Engineer: The target is a response regulator from Sulfurimonas sp.

Target sequence: MDNGKTKNINELIKKAKNISILYAEDEKLLRERTASFFKKIFADVDVAVDGREALDKYMINKYDIVITDIEMPNMDGLELINNIRKLNKEQEIIINSAYTETEFRSEANKYNVTKYIRKPIEINEIIKILGEYIDKINLLSKKDNGR

Starting minibinder: GVDDLSDEDRSLAIDVLQFLIASLEVQIRRSIAAIERNAGKAPPSREELEYLRYLMEKAEAFERELARLQ

Analyst: All structures and binding outcomes here are computed, and none has been measured.

Engineer: The first variant is Q18→R. In the binder's first helix, Q18 rests against target R33. What happens?

Analyst: Predicted affinity falls sharply, and no reliable bound arrangement emerges. Placing a positive charge beside the target's arginine probably causes repulsion that neutral glutamine avoids.

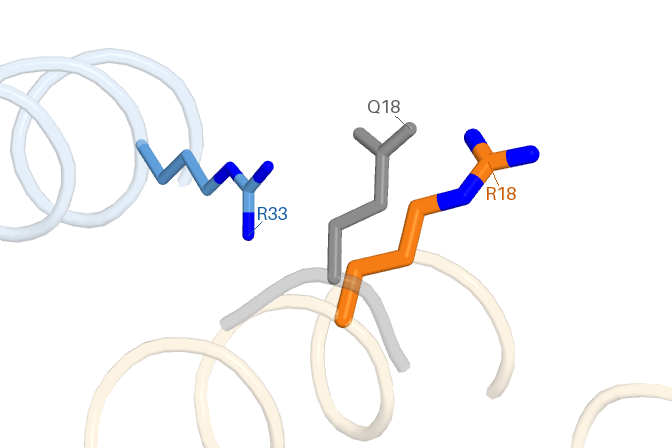
Q18→R beside target R33, with the old side chain gray, the new one orange and target residues blue. Here and below, any dashes link polar atoms that lie close in one sampled model; the text counts only contacts that most of the models share.

Engineer: What about R30→E? Binder R30 forms salt bridges with target D69 and E71 and touches A98.

Analyst: Computed binding goes far down, leaving the binder's placement uncertain. Glutamate would face acidic residues, likely turning attraction into repulsion.

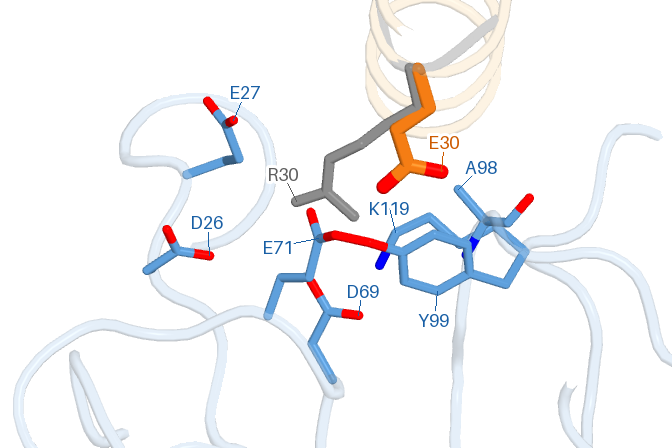
R30→E, overlaid on the parent's pose, near target D69, E71 and A98.

Engineer: Next is V2→P/F19→M. V2, in the binder's opening loop, has no lasting contact, while F19 in the first helix lies against target T34, F37 and P120.

Analyst: This is expected to be a stronger binder, and it becomes the parent. P2 makes a backbone hydrogen bond with target N3, and M19 nestles against target R33, T34, F37 and I126. Flexible methionine may fit better than a rigid ring, and proline may steady the loop, but their contributions cannot be separated.

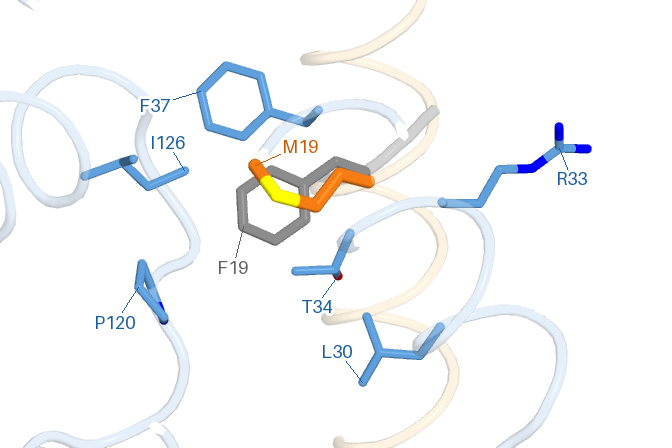
F19→M among target R33, T34, F37, P120 and I126.

Engineer: And Q27→L/R29→E? Binder Q27 touches target A98 and K119 and hydrogen-bonds to the K119 backbone. Binder R29 pairs with target E27.

Analyst: The variant comes out far behind in the prediction, with no dependable docking. Leucine's side chain cannot hydrogen-bond, and glutamate would confront another acid. Either could be responsible.

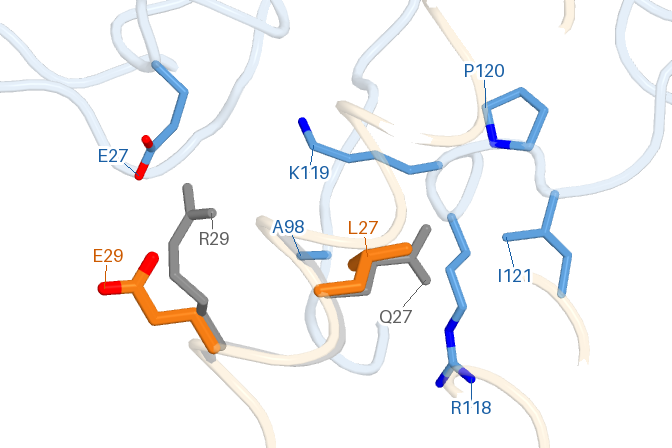
Q27→L/R29→E, overlaid on the parent's pose, near target E27, A98 and K119.

Engineer: In the binder's second helix, E65 hydrogen-bonds to the backbone of target M1. How does E65→L fare?

Analyst: The predicted effect is strongly negative. L65 holds no steady contact, binder L24 and Y54 leave target I121, and Q27 loses its backbone bond. Removing a polar tether may shift the whole binder.

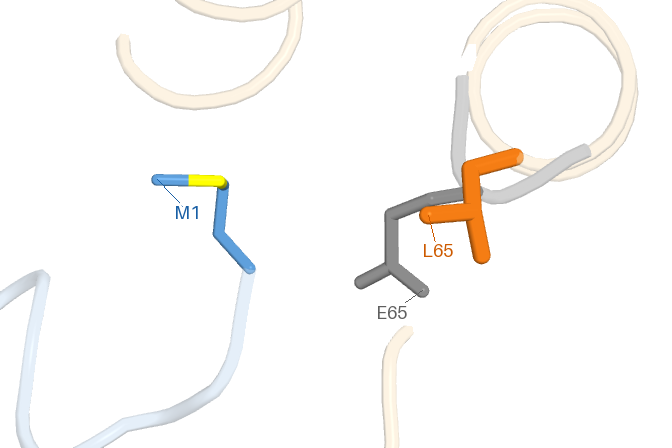
E65→L near target M1.

Engineer: Take D15→S/A22→G, both in the first helix. D15 hydrogen-bonds to target S36 and forms a salt bridge with K40, and A22 sits against target L30.

Analyst: Predicted affinity falls steeply, and no convincing complex forms. Serine gives up the charge, while glycine removes a packing methyl group and tends to loosen helices, so both could contribute.

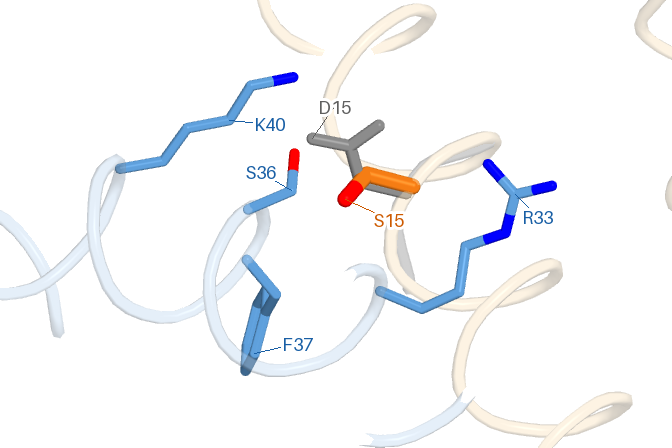
D15→S, overlaid on the parent's pose, near target S36 and K40.

Engineer: What of D9→Q/V26→T? Binder D9 hydrogen-bonds to target N10, and V26 fits against target E27, L30 and K119.

Analyst: It is expected to be a much weaker binder. Q9 finds no stable partner, T26 only grazes target E27 and L30, and several contacts with target M1 disappear. The lost hydrogen bond or the more polar side chain at 26 might explain it.

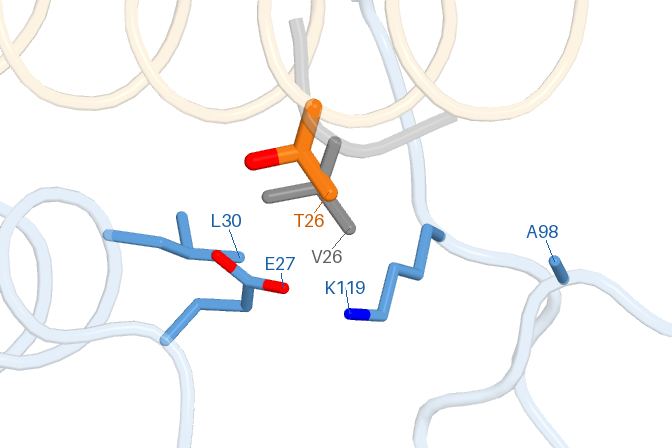
V26→T near target E27, L30 and K119.

Engineer: Binder L20 and L55, on opposite helices, both lean on target I121. What does L20→F/L55→F do?

Analyst: Computed binding drops heavily, without a trustworthy pose. The larger rings may crowd the target or the space between the binder's helices, though neither substitution is isolated.

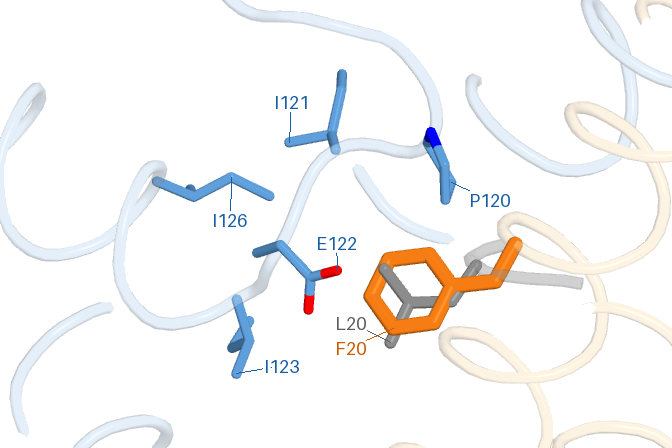
L20→F near target P120, I121 and I123.

Engineer: Now S11→G/Q27→H. Binder S11 hydrogen-bonds to target K40 through both side chain and backbone, and Q27 bonds to the target's K119 backbone.

Analyst: That lands well behind in the prediction. G11 scarcely reaches target K40, H27 bonds to the target's A98 backbone instead, and binder Y54 and L55 leave target I121. Weaker anchoring at K40 is plausible, but histidine may also displace the helices.

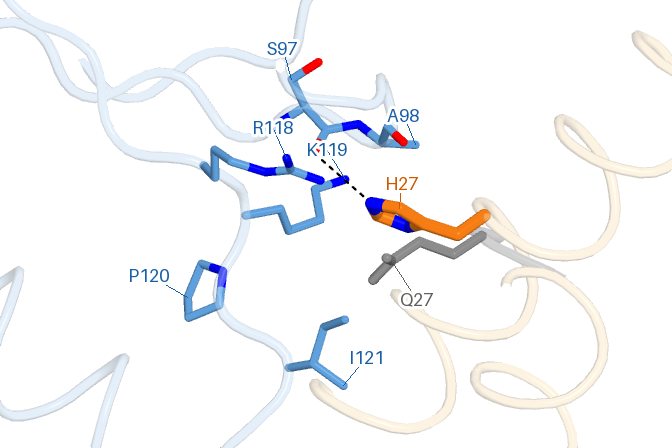
Q27→H near target A98, K119 and I121.

Engineer: How about D15→N alone, at the aspartate that engages target S36 and K40?

Analyst: Predicted affinity falls. N15 keeps the hydrogen bond to S36 and still touches K40, but the salt bridge goes, as does binder S11's backbone bond to K40. Since the shape hardly changes, the negative charge itself appears useful.

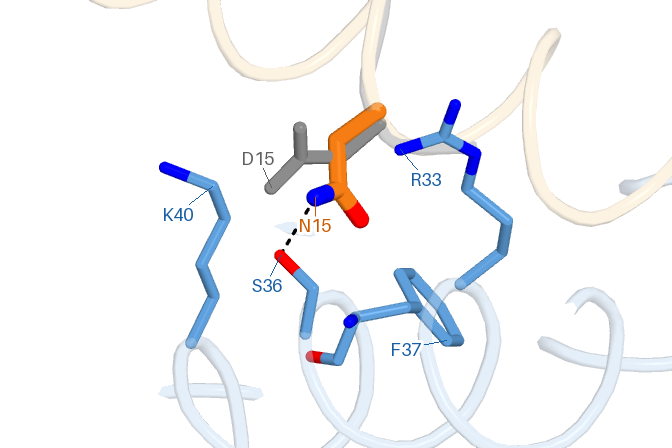
D15→N beside target S36 and K40.

Engineer: K58, in the binder's second helix, forms a salt bridge with target E122. What follows from K58→D?

Analyst: The predicted effect is negative and large. D58 touches target P120 instead, and distant contacts with target M1 and N10 are lost. A short acid cannot pair with E122 and probably repels it.

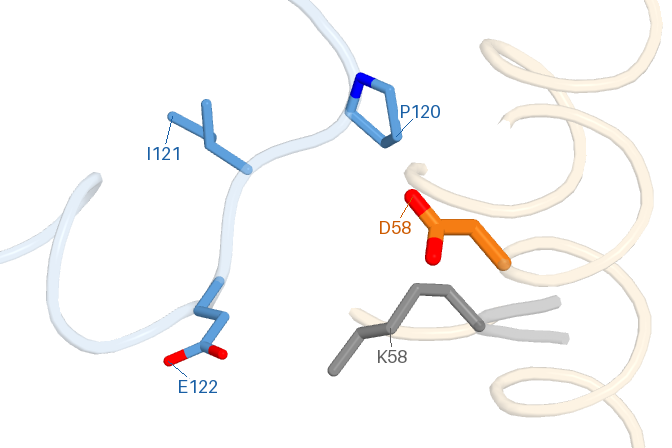
K58→D near target P120, I121 and E122.

Engineer: Consider D15→S/L55→M. Binder D15 holds target S36 and K40, and L55 meets target I121.

Analyst: This is expected to be a weaker binder. S15 touches K40 without the salt bridge or the S36 bond, and M55 has no consistent contact. The lost charge fits the asparagine result. The predicted decline is milder than with D15→S/A22→G, hinting that glycine was costly there.

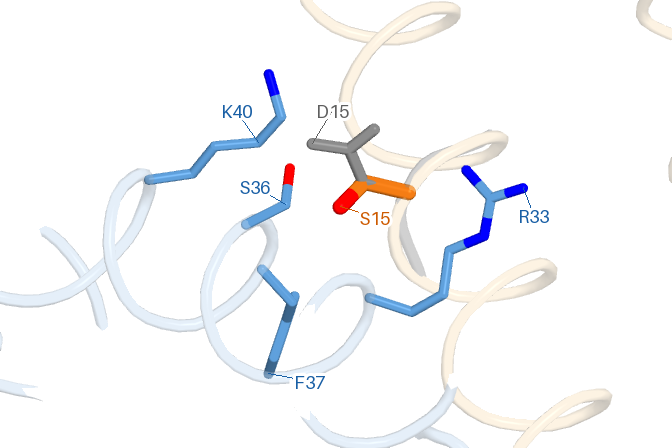
D15→S beside target S36 and K40.

Engineer: And D3→E/Q27→N? D3 in the binder's loop brushes target N3, while Q27 lies on target A98 and K119 and bonds to the latter's backbone.

Analyst: Computed binding is essentially unchanged, so the parent stays. E3 has no persistent contact. N27 loses the packing but keeps the hydrogen bond, suggesting that a shorter amide suffices.

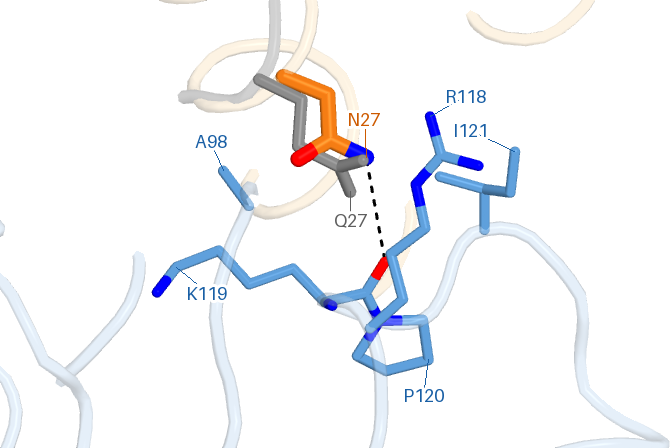
Q27→N near target A98 and K119.

Engineer: What about G1→Q/M19→L? Binder G1 just grazes target N3, and M19 sits among target R33, T34, F37 and I126.

Analyst: Predicted affinity falls a long way, and the binder docks differently. Q1 makes no regular contact, and L19 now meets target K40 and I123. Branched leucine may fit methionine's site poorly, though an effect of Q1 cannot be excluded.

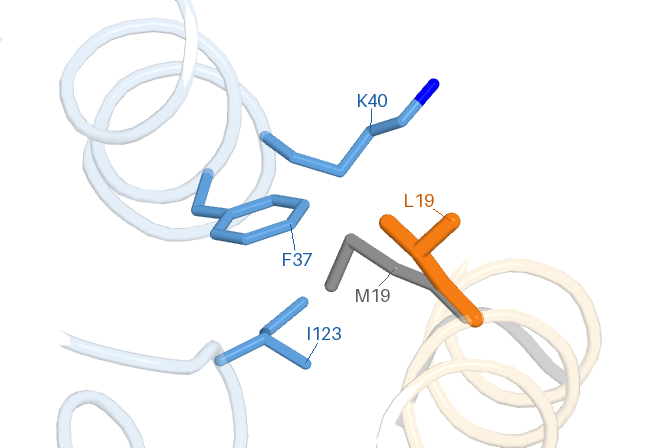
M19→L near target F37, K40 and I123, with the parent overlaid on the new pose.

Engineer: L17, in the binder's first helix, makes only glancing contact with target M1. How does L17→D do?

Analyst: It comes out ahead in the prediction and becomes the parent. D17 has no steady target contact. Elsewhere, binder M19 gains target I121, A22 gains R33 and S23 gains P120, while A13 leaves M1, L24 leaves I121 and Q27 loses its backbone bond. The helix may settle differently, but the contacts offer no clear explanation.

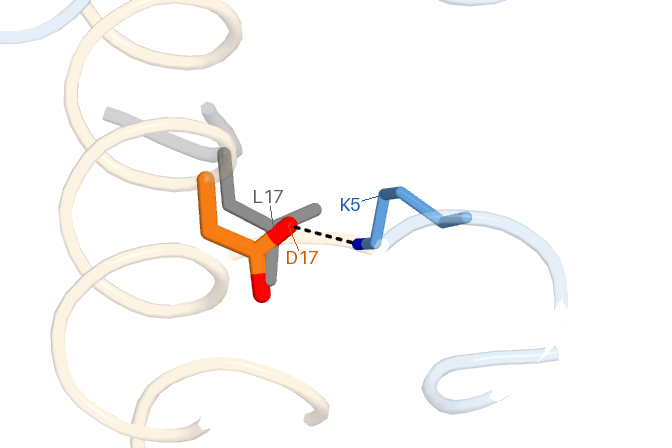
L17→D with target K5.

Engineer: Next, G1→S. In this parent, binder G1 has no lasting contact.

Analyst: The prediction stays level, and the substitution is not kept. S1 only skims target N3, so this end of the chain probably contributes little.

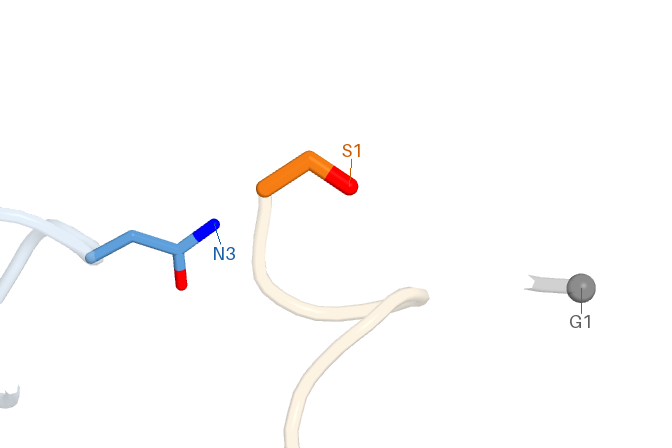
G1→S near target N3, with the parent overlaid on the new pose.

Engineer: Binder L24 now rests on target P120. What does L24→Y change?

Analyst: Predicted affinity holds about steady, and the parent remains. Y24 also rests on P120, so there seems to be room for a ring but no evident benefit.

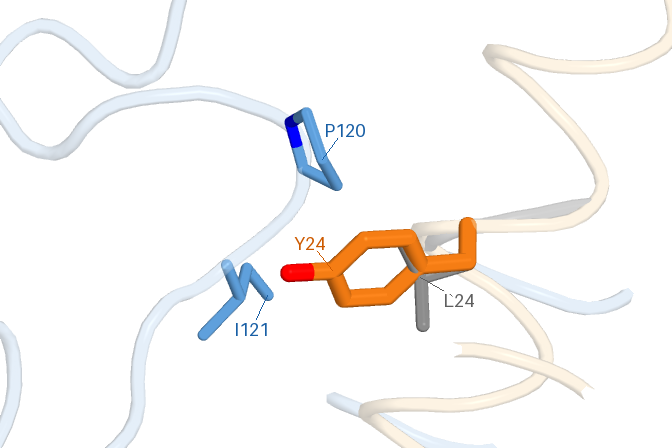
L24→Y beside target P120 and I121.

Engineer: And V16→T/R30→K? Binder V16 contacts target F37 and I123. R30 pairs with target D69 but lies near the like-charged K119.

Analyst: The predicted effect is neutral, so neither is carried forward. T16 keeps valine's contacts and adds target M1 and I9, while K30 pairs with target E71 instead. Preserving shape at 16 and charge at 30 probably makes the pair tolerable.

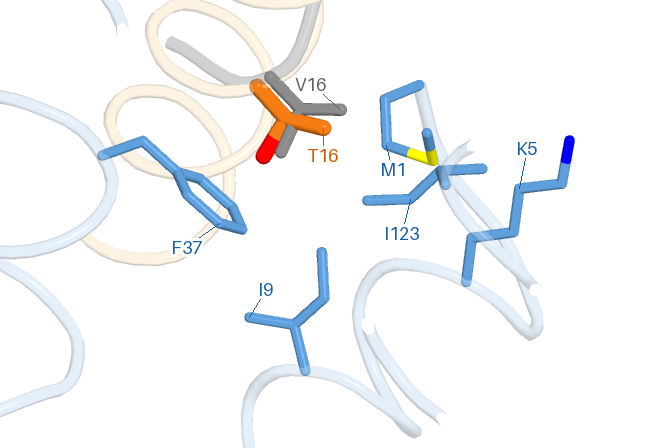
V16→T among target M1, I9, F37 and I123.

Engineer: What about L5→F? In the binder's loop, L5 lightly touches target N3 and T6.

Analyst: Computed binding goes down. F5 merely brushes target M1, N3 and T6, while binder M19 and S23 lose target I121, including a backbone hydrogen bond. The ring may nudge the helix away from better contacts.

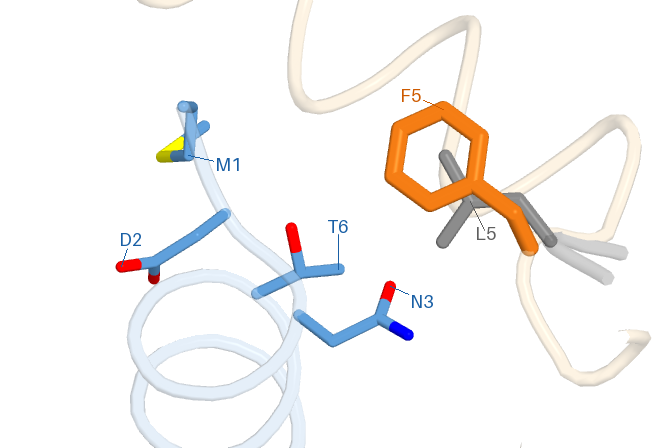
L5→F near target M1, N3 and T6.

Engineer: Which design is best overall?

Analyst: The one carrying V2→P/L17→D/F19→M. It is expected to be a stronger binder than the start, and its interface is modelled with confidence.

Final sequence: GPDDLSDEDRSLAIDVDQMLIASLEVQIRRSIAAIERNAGKAPPSREELEYLRYLMEKAEAFERELARLQ

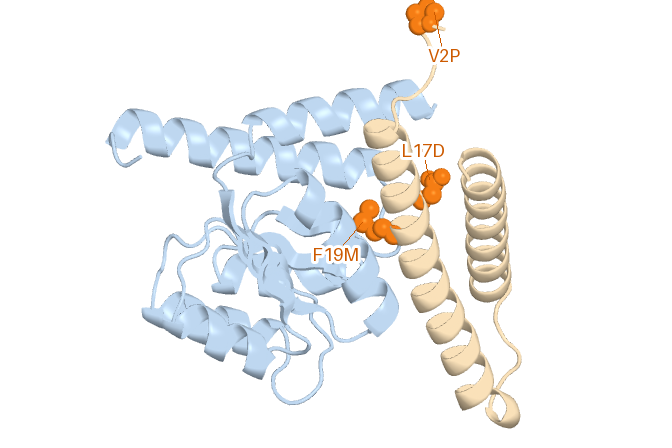
The final complex, with the target pale blue, the binder pale orange and the substituted side chains as orange spheres.

Engineer: What does this target want from a binder?

Analyst: The predictions favor a helix with a snug, mostly nonpolar face. Binder L12, V16, M19, L20, A22 and V26 cover a surface that includes target L30, F37, I121 and I123, with S23 bonding to the I121 backbone and L55 supporting from the second helix. Methionine at 19 is the preferred choice, although it was only judged alongside other substitutions.

Around that face, they favor matched charges: an acid at binder 15 for target K40, and bases at 30 for target D69 or E71, at 58 for E122 and, less certainly, at 29 for E27. They also favor neutral glutamine at binder 18, an amide at 27, glutamate over leucine at 65 and aspartate over leucine at 17.

They disfavor reversing those charges, placing arginine beside target R33 and putting phenylalanine at binder 5. Paired substitutions also caution against glycine at 11 or 22 and bulky rings at 20 and 55.